# Reshaping a minibinder for a Bradyrhizobium peptidase

The target is a Bradyrhizobium protein containing a peptidase S9 prolyl oligopeptidase catalytic domain. The site is built mostly from loops and helices, mixing hydrophobic, polar and charged residues.

Target sequence: MRQIIFSMVVVLSFSSAHAEMVKIPWHTSAQSSPWIPGNDYIDGWTKNFMDGTIEEKRKVKAEGELQADMMRPQGAKGLIPFVIMLHGCDGFGRVEKKWGRDYGGRLVGAGYGVLLLDSFGSRGLGPDGVCADPSQLTWARRRADDAYAALDWLIGQKIADPKQVYVLGRSNGATTTLIIMNRAIGDLHEHMFAGGFAMQPSCYLMKSVEFYAPVHLFLAEKDEATSPVLCGQMAESKRSIPVKSVLWKEANHSFEDHEPIHVFHGYHVGYNAAAAEGTIKAIISVLNEAKKAQN

Starting minibinder, 78 residues: MSEGFEEMKKLRSIKELKEYLEENNKDLLKVLDKYLEENDVKPEDVNYIDFQFMLGSFPEYVYADYPEDEDVFKFIFE

Backbone model:
């Protein structure tokens, strides 16, 4: 069957795969949700977030719309596998959009739909977002609800295969990915992710977390922001579904950003070509193997 | 608006936090020490964003984000 298509597609001009802006309704769950089950020290703390009491008392909006950029393979038909991409603590500006186009373009080229989810733009959070603020934890938790709203939207639009929707996050979005993949969080939702890819997450509170599907970590050896040591320890913890990790030698935090090494909020960040390319190749390899298992 | 929470936002490490809490909130220092011991967390393994996440989980910081509700603070500490 493959040779017929090659004869008919004589390298004709074709439209570039542009991101399509979409609006995704979200709402804050008023239901309690455990943040990190089995950590008794934190469980009382997590109950406040789970009850929604803190968010209600801050007079934050309980519902609204998120913007997202959607990209799909040219000529995609029926339900396809999808990756929801989660930006870092600084929001969805020039650097984060470039990461989305670069990694998103690679994923689209490999046959995956991509949704670049902007958690901060509709909320008025600027270029520094939450990067120098302890509210990063609160936002990582809120963004888990955003990702599940995006999952529900993709399924409801009948464009994503419900069994093959993945999440890929960087930095704050990577920590959100770990929160999303927590079994106790996933059990609160009708639909669940098939797996998660976390680039330089914080693993500080994750050692005892059980995940409901495969989680993959991509770590930077020189990371001064999110500890590769804590993440290594978390990945070695005994679990029913193992966590896999890759540690990129000589890489700094934000190694996927095409920026020279520089200081950002008191820590070094910047590009590492081997880490950036190796990470997207590894992600696509995992996705492709999972797709084969479906056939 | 608490001056204590604004000072805690300037801290960058567990060592600095322990020094601050020793002088300003020994009860919260006990909570921190218990957490570190129970989870086998070495202070030197806690990098800047990990530290911010830890601060964001502390009852004192959460109360500062929600100053209208003293019940949140009381609930967390009891």
């Amino acid at each position: 069957m493959r040779q017929i298509i090659f004869s008919m597609v004589v390298v004709l001009s074709f439209s570039s795969a542009h991101a399509e802006m979409v609006k995704i309704p979200w709402h804050t769950s008023a239901q309690s949700s455990p943040w990190i089950p089995g950590n008794d020290y934190i469980d009382g703390w997590t109950k406040n977030f789970m009850d929604g009491t803190i968010e209600e008392k801050r007079k934050v909006k309980a519902e609204g719309e998120l913007q997202a950029d959607m990209m799909r393979p040219q000529g995609a038909k029926g339900l396809i596998p999808f990756v929801i991409m989660l930006h870092g603590c600084d929001g969805f500006g020039r650097v984060e959009k470039k990461w989305g186009r670069d990694y998103g373009g690679r994923l689209v080229g490999a046959g995956y739909g991509v949704l670049l989810l902007d958690s901060f733009g509709s909320r008025g959070l600027g270029p520094d977002g939450v990067c120098a603020d302890p509210s990063q934890l609160t936002w990582a938790r809120r963004r888990a609800d955003d990702a599940y709203a995006a999952l529900d939207w993709l399924i409801g639009q009948k464009i994503a295969d419900p069994k093959q929707v993945y999440v890929l996050g960087r930095s704050n979005g990577a920590t959100t990915t770990l929160i999303i993949m927590n079994r106790a969080i996933g059990d609160l939702h009708e639909h669940m992710f098939a797996g998660g890819f976390a680039m330089q997450p914080s693993c500080y509170l994750m050692k005892s977390v059980e995940f409901y599907a495969p989680v993959h970590l991509f770590l930077a050896e020189k990371d001064e922001a999110t500890s590769p040591v804590l993440c290594g320890q978390m990945a070695e913890s005994k679990r029913s579904i193992p966590v896999k990790s890759v540690l990129w030698k000589e890489a700094n935090h934000s190694f996927e950003d095409h920026e020279p090494i520089h200081v950002f909020h008191g820590y070094h960040v910047g590009y590492n070509a081997a880490a950036a390319e190796g990470t997207i190749k590894a992600i696509i390899s995992v996705l492709n193997e999972a797709k084969k298992a479906q056939n | 608006m608490s001056e204590g929470f604004e000072e805690m936002k300037k801290l960058r490490s567990i060592k600095e936090l322990k020094e601050y809490l020793e002088e300003n909130n020994k009860d919260l220092l006990k909570v921190l020490d218990k957490y570190l011991e129970e989870n086998d967390v070495k202070p030197e393994d806690v990098n800047y964003i990990d530290f911010q996440f830890m601060l964001g989980s502390f009852p004192e910081y959460v109360y500062a984000d929600y100053p209208e509700d003293e019940d949140v603070f009381k609930f967390i500490f009891e």

Every structure and binding verdict here is computed rather than measured. Each design makes a few swaps in the binder and is compared with its parent, the best design so far. Only an improvement is carried forward.

## 1. Met54 to Ala, Glu70 to Pro, Phe73 to Tyr

Binder Met54 rests on target Tyr204, while the other two residues make no lasting contact. What would you expect from these swaps?

Prediction: Stronger binding, probably. This becomes the parent.

Ala54 still meets target Tyr204, and Tyr73 reaches target Tyr41. The binder shifts, and its Asp40 gains a salt bridge to target Lys207. The smaller alanine may let it settle differently, though no swap can be credited alone.

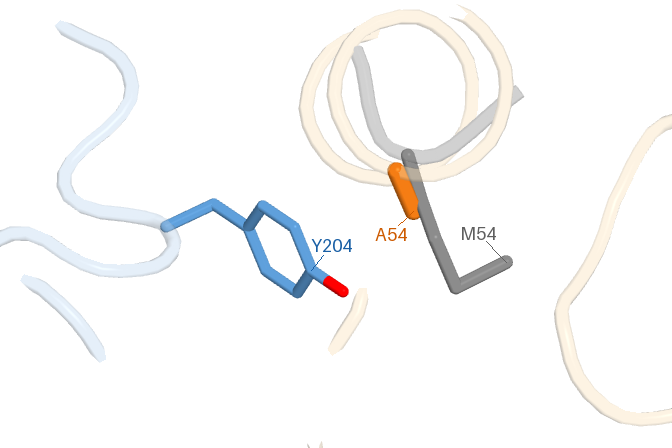
Met54 to Ala beside target Tyr204, with the old side chain gray, the new one orange and target residues blue. Each close-up shows one of several predicted models, with close polar atoms joined by dashes; the text follows the consensus of the predictions, so the two can differ.

## 2. Gly4 to Pro, Asn47 to Leu

Binder Gly4 has no steady partner, but Asn47 hydrogen-bonds to the target's Asp223 backbone and lies along the loop that follows. What happens to binding with these swaps?

Prediction: It gets much weaker.

The binder can no longer be placed reliably. Leucine's side chain cannot make that hydrogen bond, and proline may also disturb the first helix.

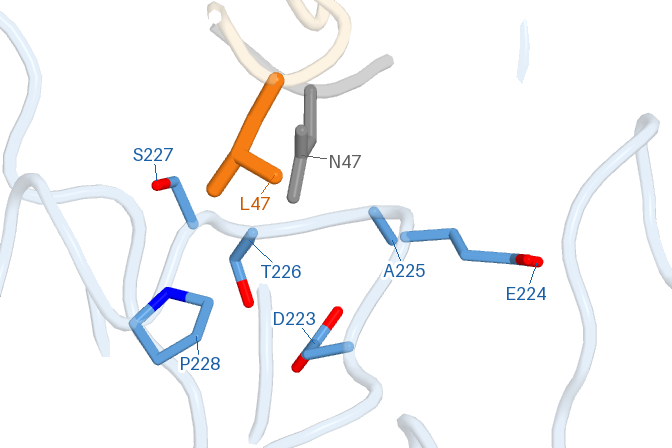
Asn47 to Leu, overlaid on the parent's pose beside target Asp223 through Pro228.

## 3. Ile49 to Arg, Tyr66 to Phe

Binder Ile49 sits against target Ala225 and Thr226, bonding backbone to backbone with the former. Tyr66 leans on target Thr138, Arg141 and Arg142. Is this design an improvement on the parent?

Prediction: No, a large step backward.

No dependable pose emerges. A long, charged arginine may fit poorly in isoleucine's place, although losing the tyrosine hydroxyl could also matter.

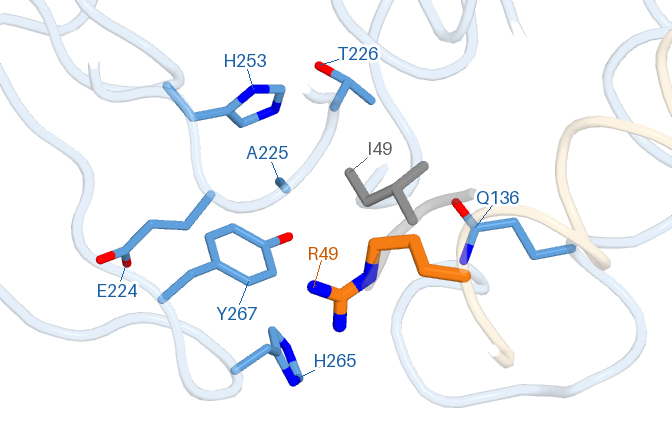
Ile49 to Arg among target residues including Ala225, Thr226, His253 and Tyr267.

## 4. Asn47 to His, Tyr48 to Leu, Ala54 to Leu

Binder Asn47 and Tyr48 hydrogen-bond to the target backbone from Asp223 to Ala225. Tyr48 also meets target Tyr267, and Ala54 target Tyr204. Do these swaps damage binding?

Prediction: They do; binding suffers.

The replacements keep those contacts, but the binder moves, losing its salt bridge to target Lys207 and its hydrogen bond to target His265. Renewed bulk at position 54 may contribute.

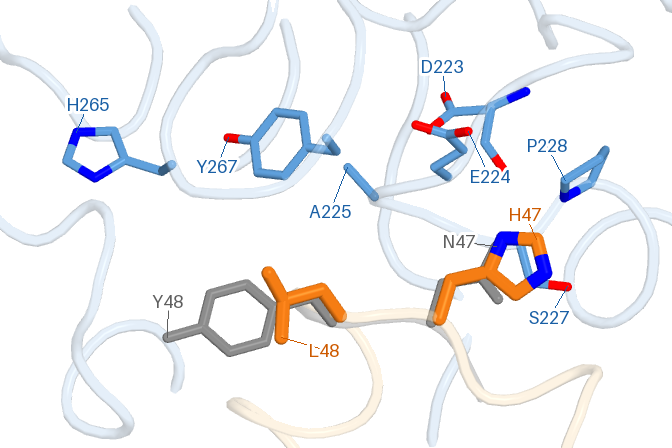
Asn47 to His and Tyr48 to Leu near target Asp223, Glu224, Ala225 and Tyr267.

## 5. Gln52 to Leu, Tyr63 to Glu

Binder Gln52 touches target Ala132 and Asp133, hydrogen-bonding to the latter's backbone. Tyr63 has no regular contact. What should we expect here?

Prediction: Tighter binding is likely, and this is the new parent.

Leu52 gives up the hydrogen bond but adds packing against target Pro134. A hydrophobic side chain plausibly suits that proline ring. Glu63 finds no steady partner, so its share is unclear.

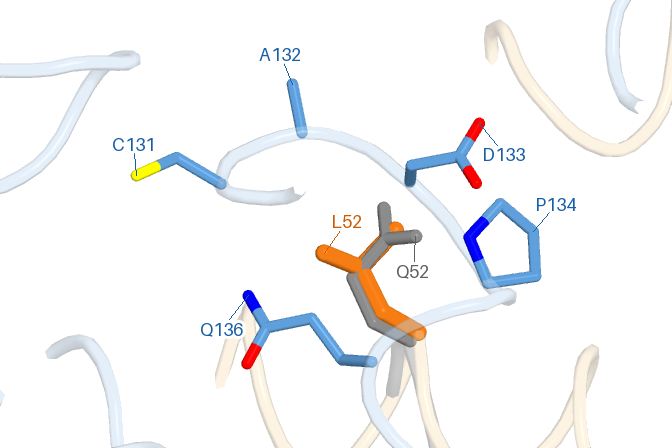
Gln52 to Leu beside target Ala132, Asp133 and Pro134.

## 6. Leu52 to Met, Glu60 to Met

Binder Leu52 covers target Ala132 through Pro134, while Glu60 has no stable contact in this parent. What happens if both become methionine?

Prediction: Binding gets weaker.

Met52 loses target Ala132, Met60 only grazes target Trp35 and Ile36, and the pose changes. Branched leucine may fit this loop better than flexible methionine, or the lost charge may matter.

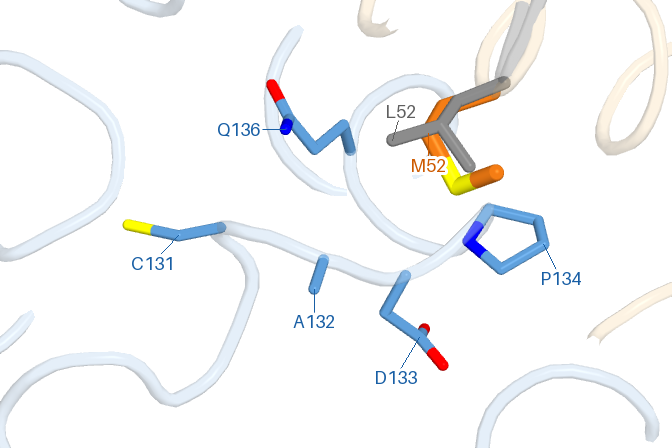
Leu52 to Met beside target Ala132, Asp133 and Pro134.

## 7. Leu32 to Phe, Leu36 to Phe

Both binder leucines just brush target Tyr204. Would two aromatic rings improve on the parent?

Prediction: No, a step backward.

Phe36 now rests against target Tyr204, while Phe32 makes no lasting contact. The contacts do not explain the decline; perhaps the rings crowd the binder's own fold.

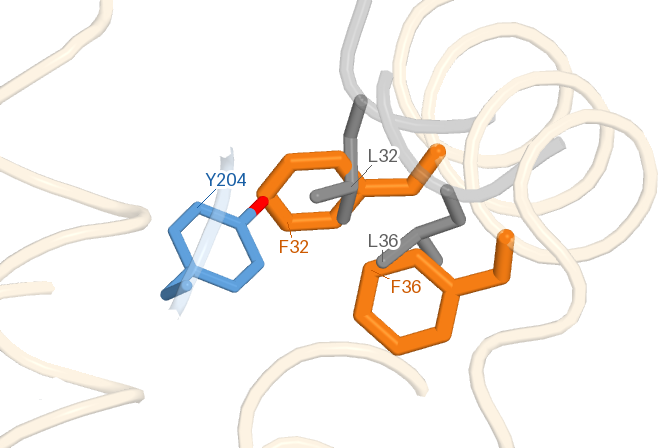
Leu32 to Phe and Leu36 to Phe near target Tyr204.

## 8. Tyr35 to Asp, Ile49 to Trp, Asp50 to Ser

Binder Tyr35 meets target Leu205, and Ile49 target Ala225 and Thr226. Asp50 hydrogen-bonds to the target's Ser202 and Ser227 backbone, and touches its Thr226 and Leu230. Does this combination harm binding?

Prediction: It does; binding suffers badly.

Trp49 reaches target Cys89, His253, Phe264 and Tyr267, but Ser50 keeps only the bond to target Ser202. The binder shifts and loses a backbone bond to target Glu224. The new packing apparently cannot make up for a looser hold on this loop.

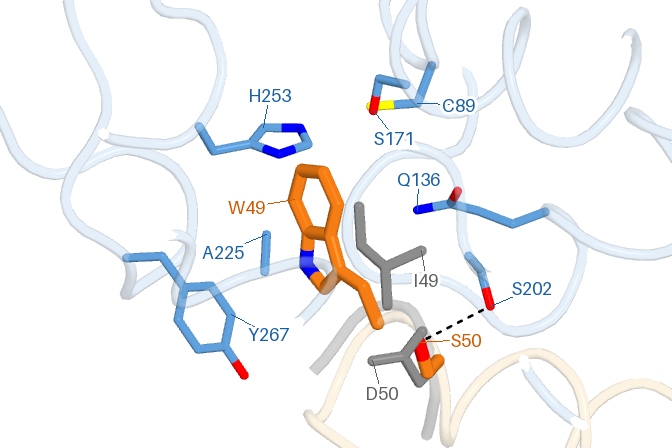
Ile49 to Trp and Asp50 to Ser with target Cys89, Ser202, Ala225, His253 and Tyr267.

## 9. Asp45 to Ile, Pro67 to Gln

Binder Asp45 bonds through its backbone to target Ser227 and lies against target Val229 and Leu230. Pro67 touches target Val60. What would you expect from replacing both?

Prediction: Much weaker binding, most likely.

The binder's placement becomes uncertain. Both residues sit in loops, whose shapes may depend on aspartate's turn-forming tendency or proline's rigidity.

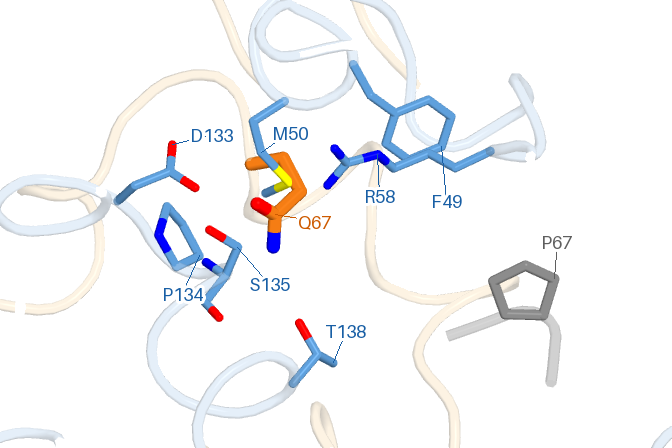
Pro67 to Gln, overlaid on the parent's pose near target Phe49, Met50, Arg58 and Thr138.

## 10. Leu55 to Met, Tyr66 to Leu

Binder Leu55 sits on target Pro134, and Tyr66 against target Thr138, Arg141 and Arg142. How does binding respond to these swaps?

Prediction: It weakens.

Met55 keeps its partner, but Leu66 loses touch with the target. The binder shifts, breaking the salt bridge from its Lys9 to target Asp133. Leucine may be too short to stand in for tyrosine, though methionine could also drive the movement.

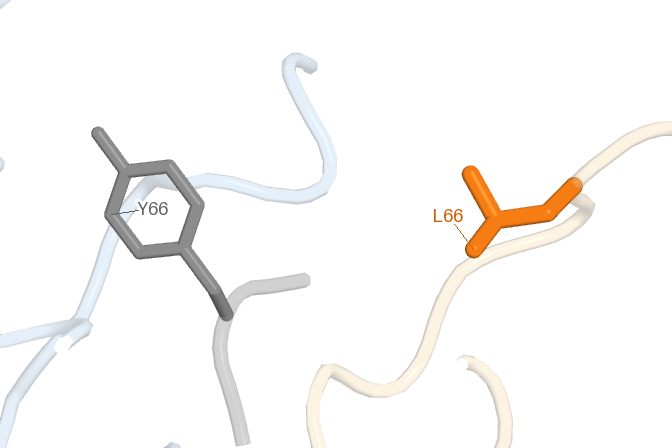
Tyr66 to Leu, with the parent overlaid on the new pose and no target residue near enough to draw.

## 11. Ser57 to Asp, Asp65 to Asn

Binder Ser57 skims target Leu137, Tyr204 and Leu205. Asp65 hydrogen-bonds to target Thr138 and, through its backbone, to target Arg142. Is this design better than the parent?

Prediction: Yes, an improvement, and it becomes the parent.

Asn65 loses those bonds, and Asp57 makes only glancing contacts, now including target Arg141. The binder repositions, gaining hydrogen bonds from Tyr35 to target Tyr204 and from Asp45 to target Gln233. The benefit may come from this new seating, perhaps encouraged by a negative charge near the arginine.

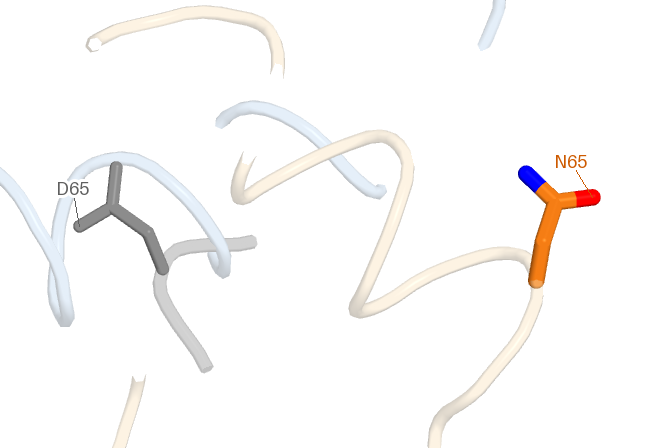
Asp65 to Asn, with the parent overlaid on the new pose and no target residue within drawing range.

## 12. Val41 to Leu, Tyr48 to Gln, Phe53 to Tyr

Binder Val41 touches target Tyr204, and Tyr48 target Tyr267. Phe53 nestles among target residues including Trp35, Leu137, Ala140, Thr175 and Tyr204. Do these swaps hurt binding?

Prediction: They do; binding declines.

Tyr53 adds hydrogen bonds to target Asn172 and Thr175, and Gln48 adds one to the target's His265 backbone. However, position 53 loses target Trp35, and the salt bridge to target Asp133 disappears. The new bonds may not repay the cost of taking polar groups out of water.

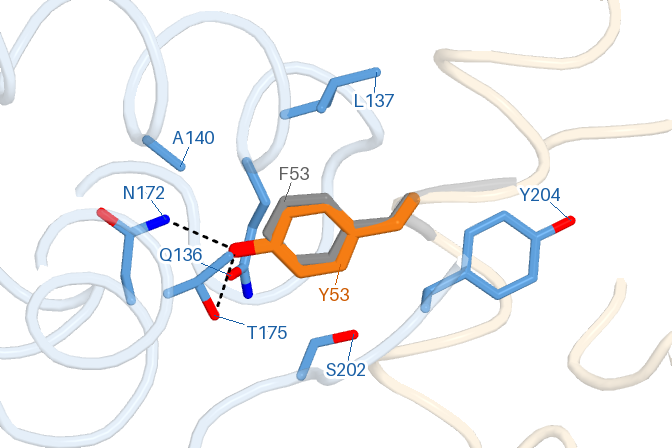
Phe53 to Tyr among target Leu137, Ala140, Asn172, Thr175 and Tyr204.

## 13. Leu52 to Gln, Glu60 to Leu

Binder Leu52 lies along target Ala132 through Pro134. In this parent, Glu60 touches target Tyr41 and forms a salt bridge with target Arg141. What would you expect from these swaps?

Prediction: Far weaker binding, probably.

No convincing pose is found. Leucine cannot form the salt bridge, and restoring glutamine likely sacrifices hydrophobic packing.

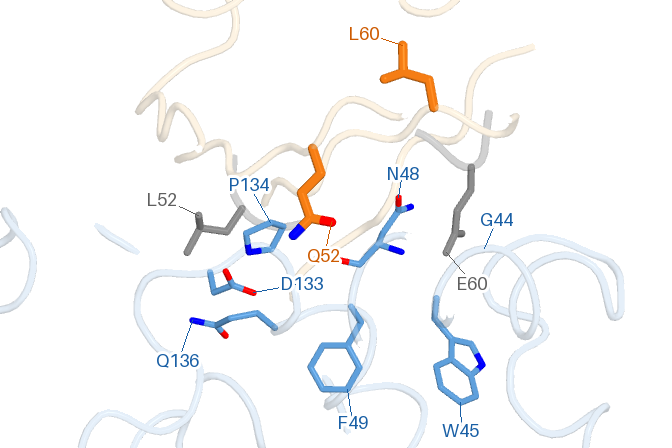
Leu52 to Gln and Glu60 to Leu, overlaid on the parent's pose near target Trp45, Asp133, Pro134 and Gln136.

## 14. Lys9 to Arg, Tyr48 to Gly

Binder Lys9 pairs with target Asp133 and touches target Pro134. Tyr48 bonds backbone to backbone with target Glu224 and Ala225 and leans on target Tyr267. What happens to binding if both change?

Prediction: It drops sharply.

Both replacements make only faint contact, losing the salt bridge and backbone bonds. Leucine and glutamine kept those bonds at position 48, which suggests glycine is too flexible there.

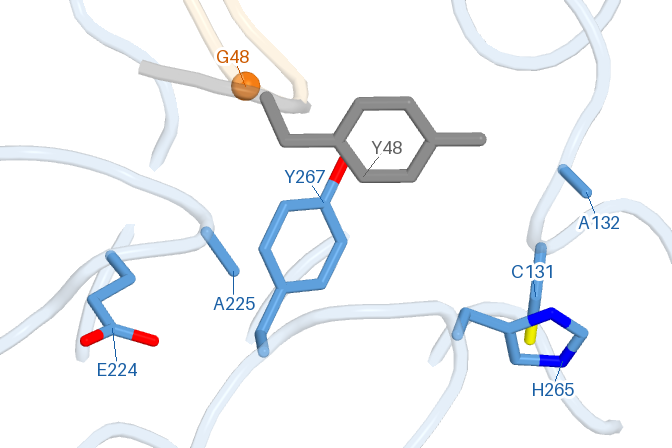
Tyr48 to Gly near target Glu224, Ala225, His265 and Tyr267.

## What this target wants

Design 11 is the best overall, with far better predicted binding than the start. It carries Met54 to Ala, Glu70 to Pro, Phe73 to Tyr, Gln52 to Leu, Tyr63 to Glu, Ser57 to Asp and Asp65 to Asn.

Final sequence: MSEGFEEMKKLRSIKELKEYLEENNKDLLKVLDKYLEENDVKPEDVNYIDFLFALGDFPEYVEANYPEDPDVYKFIFE

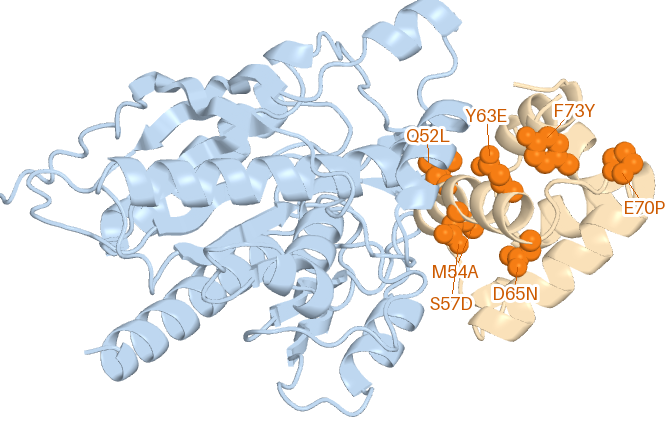
The final complex, with the target pale blue, the binder pale orange and side chains that differ from the start as orange spheres.

Because the swaps come in groups, preferences at single positions are inferences. The predictions favor a binder that follows the target's Asp223 to Ser227 loop, using small polar side chains at Asp45, Asn47 and Asp50, an aromatic Tyr48 and a compact hydrophobic Ile49. Next to these, they favor Leu52 and Leu55 against target Pro134, Phe53 in its largely hydrophobic pocket, and a small Ala54 against target Tyr204. Salt bridges complete the modelled interface, joining binder Lys9, Asp40 and Glu60 to target Asp133, Lys207 and Arg141, respectively.

The predictions disfavor designs with bulk or charge at binder position 49, glycine at 48, larger rings at 32 and 36, or hydrophobic replacements at 45, 47 and 60. They tend to reward keeping the loop bonds and salt bridges over adding contacts at their expense.